# Designing a minibinder against a VOC family virulence protein

The target is a VOC family virulence protein from Sutterellaceae.

Target sequence: MDKLFSLQSLDHFVLTTAQPNEMEAFYSKLGFEVRKDGARYEILAPAFKINLHIKGHELEPKAVLAEPGTGDFCIEISTDKSLQKIEEELRIQGLNVVSCPVERHGRRGTMTSIYLRDPDKNLVELALYPRSSNKR

Starting binder sequence: SMAEIKRLEKEFKRVDKAALVLRRDMRDNGDTSERSKKKARRLINKAIRLARRLYALTGDRDWDLEVKYLQKIKKDVQ

A model of the two together, with the target as the first chain:
Amino acid sequence: MDKLFSLQSLDHFVLTTAQPNEMEAFYSKLGFEVRKDGARYEILAPAFKINLHIKGHELEPKAVLAEPGTGDFCIEISTDKSLQKIEEELRIQGLNVVSCPVERHGRRGTMTSIYLRDPDKNLVELALYPRSSNKR
Amino acid sequence: SMAEIKRLEKEFKRVDKAALVLRRDMRDNGDTSERSKKKARRLINKAIRLARRLYALTGDRDWDLEVKYLQKIKKDVQ
């Protein structure tokens, strides 16, 4: 059976918020660029974005349970720093880090993750894959 | 009350930051003195008490997870 199309990448997804300014500040601290256009915010990463919708002003169609705090997603990061140092610095900056580094199974195998709660209590995972290759 | 929860959260953040900064400074300076370890343990114990209080008041399991995290951190200071 022939495929109807080829999947490429995640382009974007939606979070619903009642506190857009607090959400903007959080994701800016994580290194996202945040753009505001009226009642819509775009939280930009290099390869995808998050569309942030204000509760009560959502575009239709929307998720059946489009409520603050329903998000649970993972963002791959790269860094020269250890995740322990990153966790400590994020906590010092006042971000709500809710785990020490833990091993998880990601799309490309074993990765090490830390978890945060954003202001809406969405679960935000930052994941680092091991430096992979013996071909240096 | 919400005011008490907010006050305890603010105090938790202050104490947790102090413990993290002290532990970072100890690692950066190679400080293994018992005086510094004792200070770190006192700050971590205070953070644990605040997190337990916050769990009791809110029912938010994130505070229970924070207690478990802090207990691990305390072991590393020993």

All structures and binding changes described here are computer predictions, not laboratory measurements.

1. The starting design is the first incumbent, the design to beat. Its Y69, in helix 3, hydrogen-bonds to target E87 and rests against target E87, R91 and C100. True or false: Y69E strengthens predicted binding? False; it gets weaker, and Y69 stays. The mutant cannot be placed on the target with confidence, so its contacts are unknown. Trading a broad ring for a negative charge near E87 is a plausible cause.

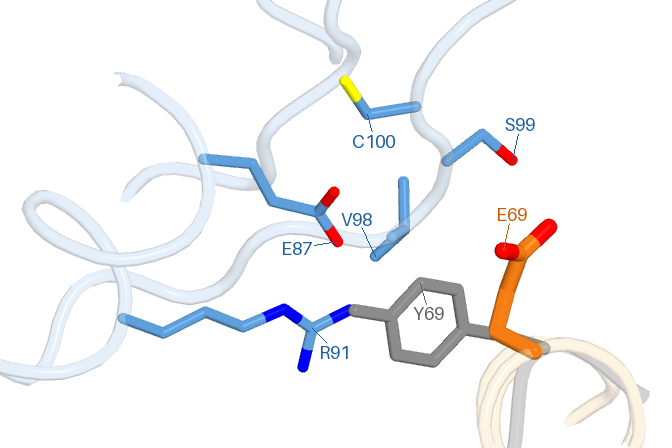
Y69E with target E87, R91 and C100, with the old side chain in gray, the new one in orange and target residues in blue. In every panel, a dashed line is a polar contact in that particular model; only those that persist from model to model count as bonds in the text.

2. Binder E66, also in helix 3, forms a salt bridge with target R91. Would the E66Q mutant be expected to lose grip? No, its predicted grip tightens greatly, and it becomes the incumbent. Q66 hydrogen-bonds to R91 and to the backbone of target V97. Glutamine's amide can donate a hydrogen bond as well as accept one, which may suit this spot better than a carboxylate. Other contacts shift too: binder R24 now meets target I92, and binder D62 and L65 meet target V98. Binder D60 loses its salt bridge to target K121, while Y69 gives up its hydrogen bond to target E87 and its contact with C100.

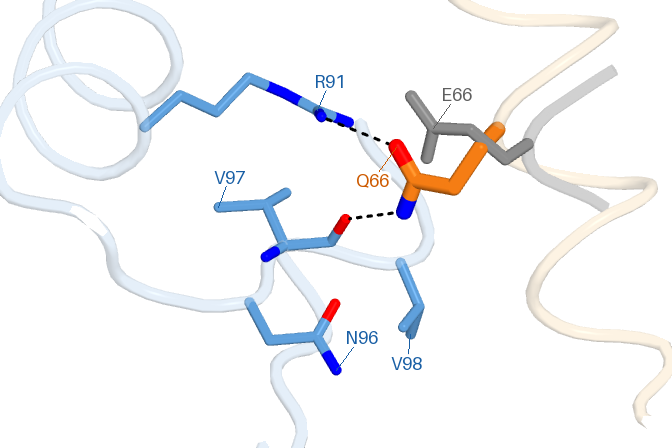
E66Q with target R91, N96, V97 and V98.

3. Binder Y69 still lies against target E87 and R91. Following Y69D, how does the mutant compare with the incumbent? It is predicted to bind far worse and is dropped. D69 touches target S99 and C100 and hydrogen-bonds to the C100 backbone, but its negative charge sits close to E87. Binder L20 gains contact with target E88, while binder L65 leaves target V98. Both acids fare poorly at position 69, suggesting that repulsion, loss of the ring or both outweigh any new contacts.

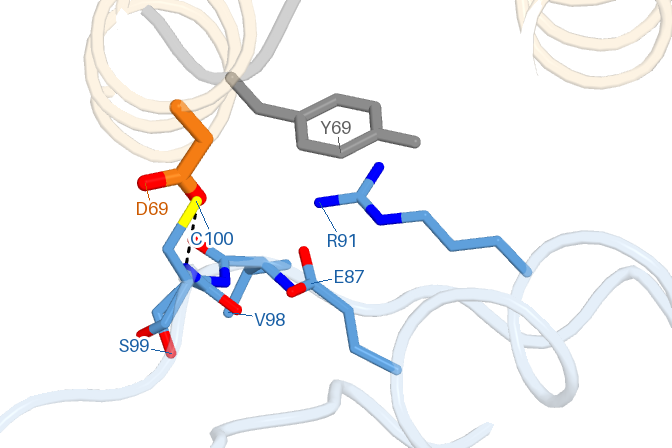
Y69D with target E87, R91, S99 and C100.

4. Binder R23, in helix 1, makes no lasting contact with the target. Is R23M a good or a bad idea for binding? A good one: predicted affinity rises, and M23 is carried forward. Methionine makes no lasting contact either, so the contacts do not explain the gain.

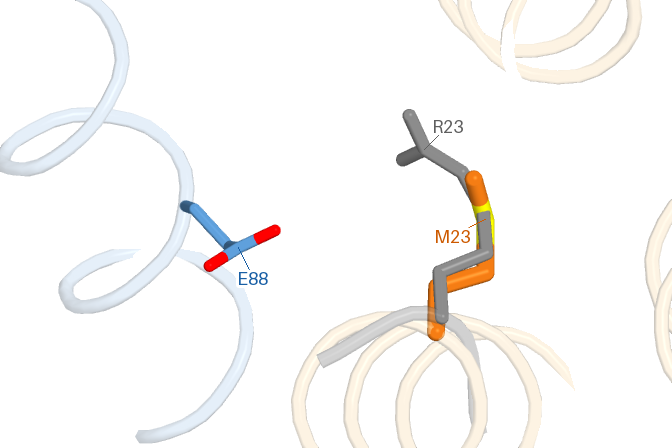
R23M with target E88.

5. Binder K13, in helix 1, also lacks a regular partner on the target. True or false: K13F strengthens modelled binding? True, it improves, and this mutant takes over as the incumbent. F13 settles against target N96, and the ring probably extends the contact surface. Along the same helix, E9 and D16 gain salt bridges to target K121 and R91, respectively, and K17 meets target I92, so part of the benefit may be indirect.

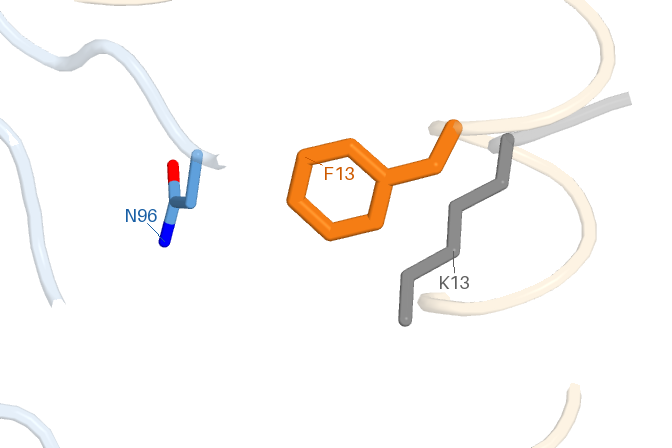
K13F with target N96.

6. Binder K6, early in helix 1, has no stable hold on the target. Would K6E loosen the binder's predicted grip? No, it stays about the same, and the incumbent remains. E6 finds no partner either, which is probably why reversing the charge matters so little.

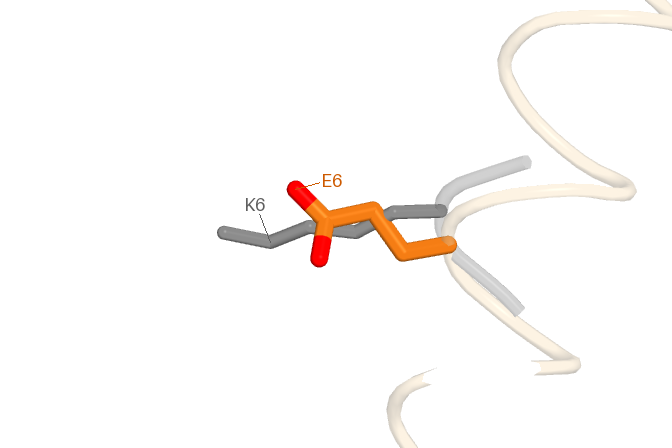
K6E, with no target residue near enough to draw.

7. Binder K68 sits in helix 3 without consistently touching the target. How does the K68Q mutant compare with the incumbent? It is predicted to bind comparably and is not kept. Q68 likewise stays out of contact, so lying next to an interface residue, Y69, seems insufficient to make a position matter.

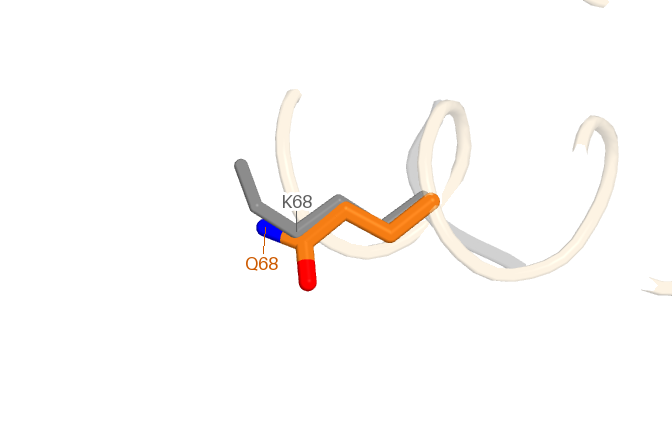
K68Q, with no target residue within drawing range.

8. Binder R24, in helix 1, forms a salt bridge with target E89 and leans on target I92. Good idea or bad idea: R24I? Bad; predicted binding drops sharply, and R24 stays. I24 touches target E88 but keeps neither original contact. Arginine offers both a long stem for packing and a positive tip for this acidic stretch of target helix, and a short, uncharged side chain apparently cannot stand in for it.

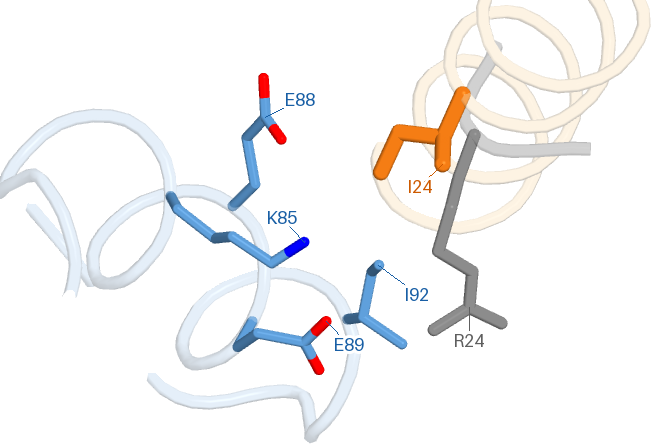
R24I with target K85, E88, E89 and I92.

9. Binder L65, in helix 3, only grazes target V98. True or false: L65I improves computed binding? False; it weakens, and leucine is retained. I65 does pack against V98, so the contacts alone do not account for the loss. Isoleucine branches closer to the backbone and may fit this helix less comfortably.

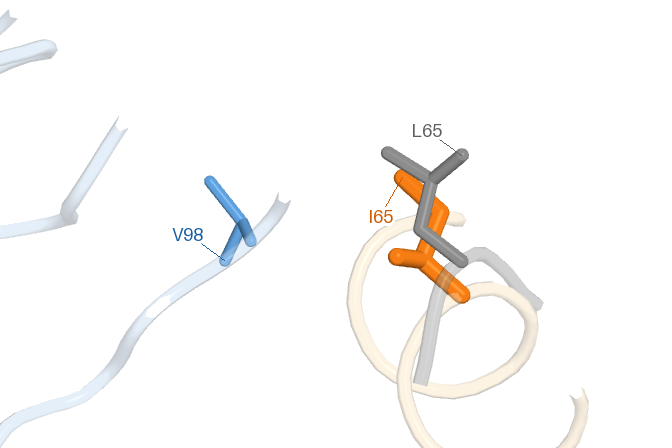
L65I with target V98.

10. Binder D16, in helix 1, has a salt bridge to target R91. Would the D16L mutant be expected to lose grip? No, its modelled grip tightens, and it becomes the incumbent. L16 only brushes R91, and the bridge between binder E9 and target K121 disappears too, so the contacts offer no clear explanation. Leucine favors a helix more than aspartate does and is easier to shield from water, and either property might help.

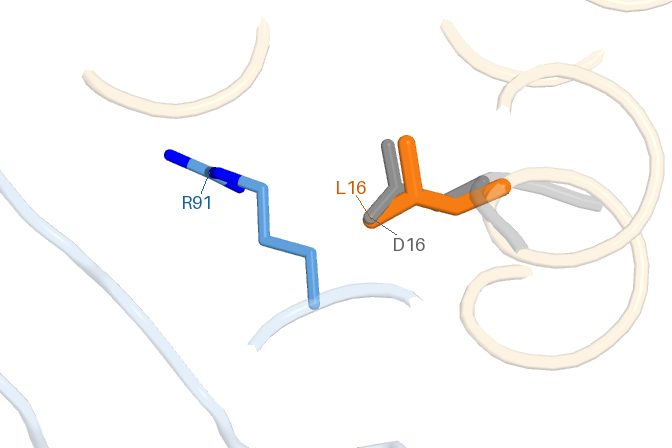
D16L with target R91.

11. Binder R27, farther along helix 1, pairs its charge with target E88. After R27L, how does binding compare with the incumbent's? It is predicted to be worse, so R27 stays. L27 has no dependable contact with the target, and the likely cost is a salt bridge lost with nothing to replace it.

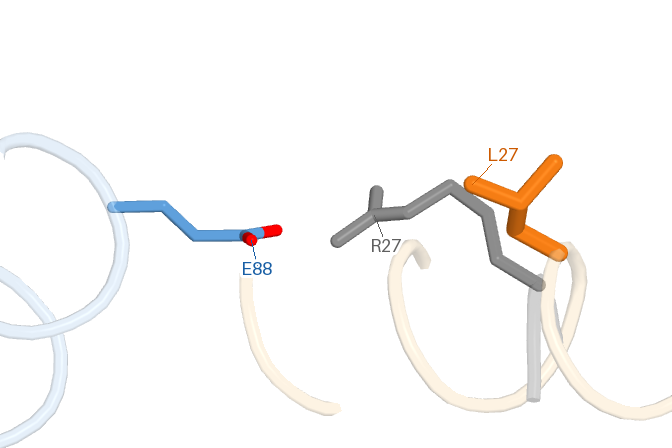
R27L with target E88.

12. Binder A56, in helix 2, does not engage the target. Is A56E a good or a bad idea? Neither, really: predicted binding holds steady, and the incumbent stands. E56 is also away from the target, presumably too far for its charge to count.

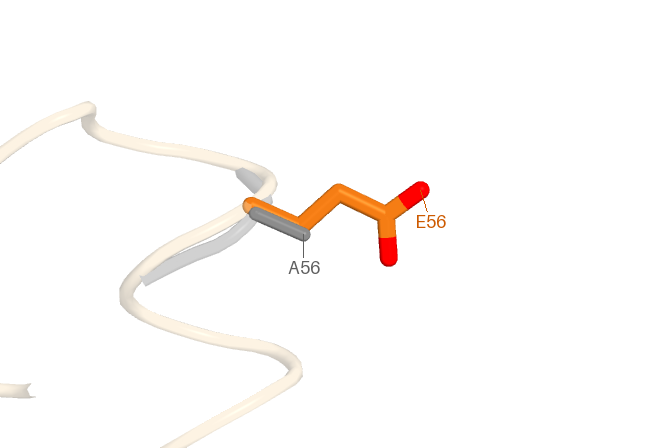
A56E, with no target residue close enough to show.

13. Back in helix 3, binder K68 still has no regular target partner. True or false: K68A strengthens predicted binding? False; it is essentially unchanged, and the mutation is set aside. A68 gains no contact. With glutamine and alanine both tolerated, this side chain appears to contribute little.

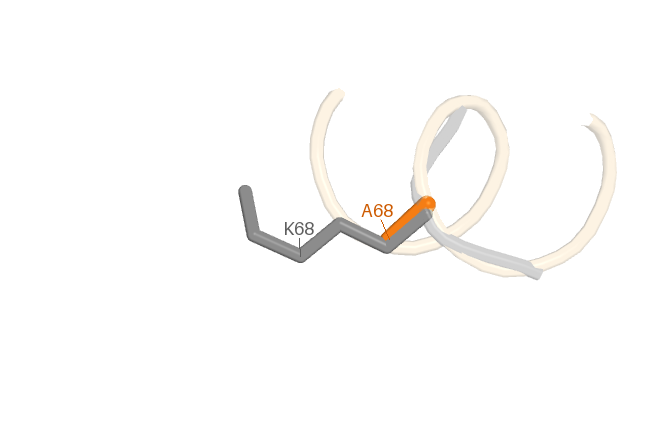
K68A, with no target residue near enough to appear.

14. Binder K72, in helix 3, makes only glancing contact with target C100. Would K72E cost the binder some of its predicted grip? No, the grip is much the same, and the incumbent is kept. E72 has no persistent contact, which suggests that the lysine's light touch is worth little.

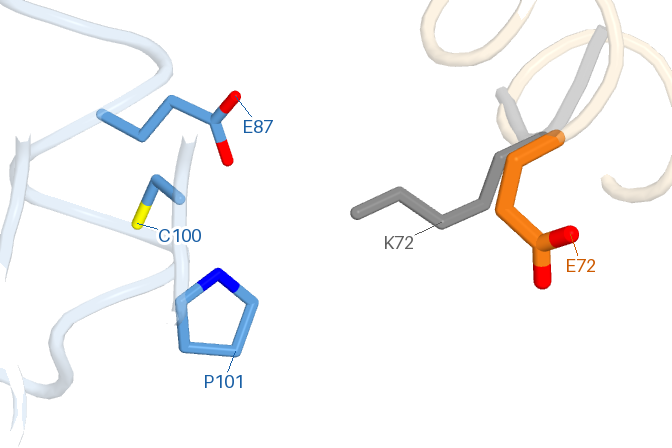
K72E with target E87, C100 and P101.

15. Binder S1, in the loop that begins the chain, is clear of the target. How does the S1N mutant measure up to the incumbent? It is expected to bind about equally well and is not adopted. N1 stays clear too, so this end probably has little role in recognition.

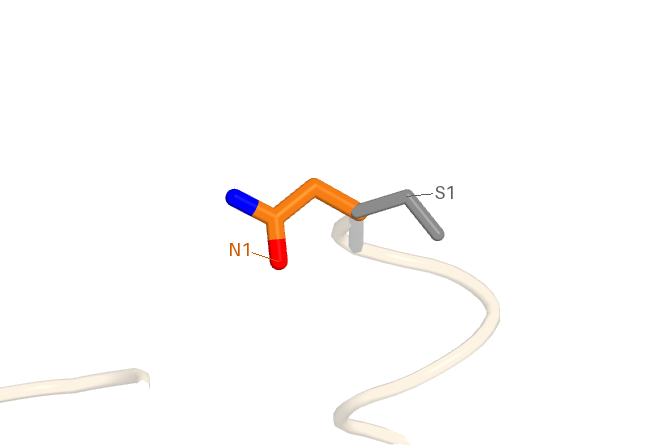
S1N, with no target residue close enough to include.

16. Binder D62, in helix 3, nestles against target V98 and R117 and forms a salt bridge with the latter. Is D62N a good or a bad idea for binding? A bad one: predicted affinity falls steeply, and D62 stays. N62 keeps the V98 contact but loses R117 altogether. Because asparagine is nearly the same size as aspartate, the missing negative charge is the likely cause.

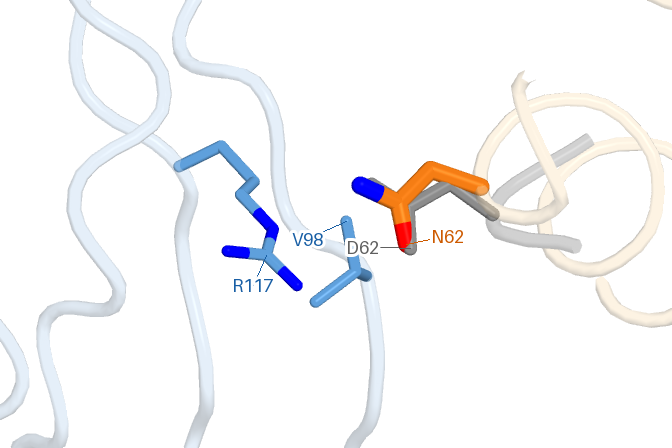
D62N with target V98 and R117.

The best design overall is the incumbent from mutant 10, which carries K13F, D16L, R23M and E66Q. It is predicted to bind far better than the starting design, and its interface is modelled with confidence.

Final binder sequence: SMAEIKRLEKEFFRVLKAALVLMRDMRDNGDTSERSKKKARRLINKAIRLARRLYALTGDRDWDLQVKYLQKIKKDVQ

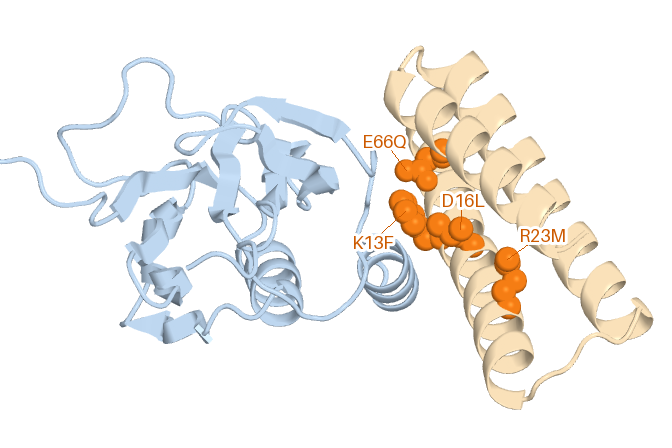
The whole final complex, with the target in pale blue, the binder in pale orange and the side chains changed by K13F, D16L, R23M and E66Q as orange spheres.

The predictions favor a binder that meets this target with helices 1 and 3. On helix 1, they favor long, positive side chains at 24 and 27, facing target E89 and E88, and an aromatic ring at 13, against target N96. Binder K17, L20 and V21 join R24 around target I92, although those three are untested by mutation. Leucine at 16 and methionine at 23 are also preferred, for reasons the contacts leave open.

On helix 3, the predictions favor a negative charge at 62 for target R117, and a neutral amide at 66 that can hydrogen-bond to both target R91 and the V97 backbone. They prefer leucine over isoleucine at 65, beside target V98, and tyrosine over either acid at 69, against target E87 and R91.

They disfavor putting an acid at binder position 69, replacing R24 or R27 with a shorter hydrophobic residue, and neutralizing D62. Salt bridges are best judged one by one: those to target E88, E89 and R117 appear worth keeping, whereas replacing either acid paired with target R91 improves predicted binding. The mutations tried at binder positions 1, 6, 56, 68 and 72 make little predicted difference.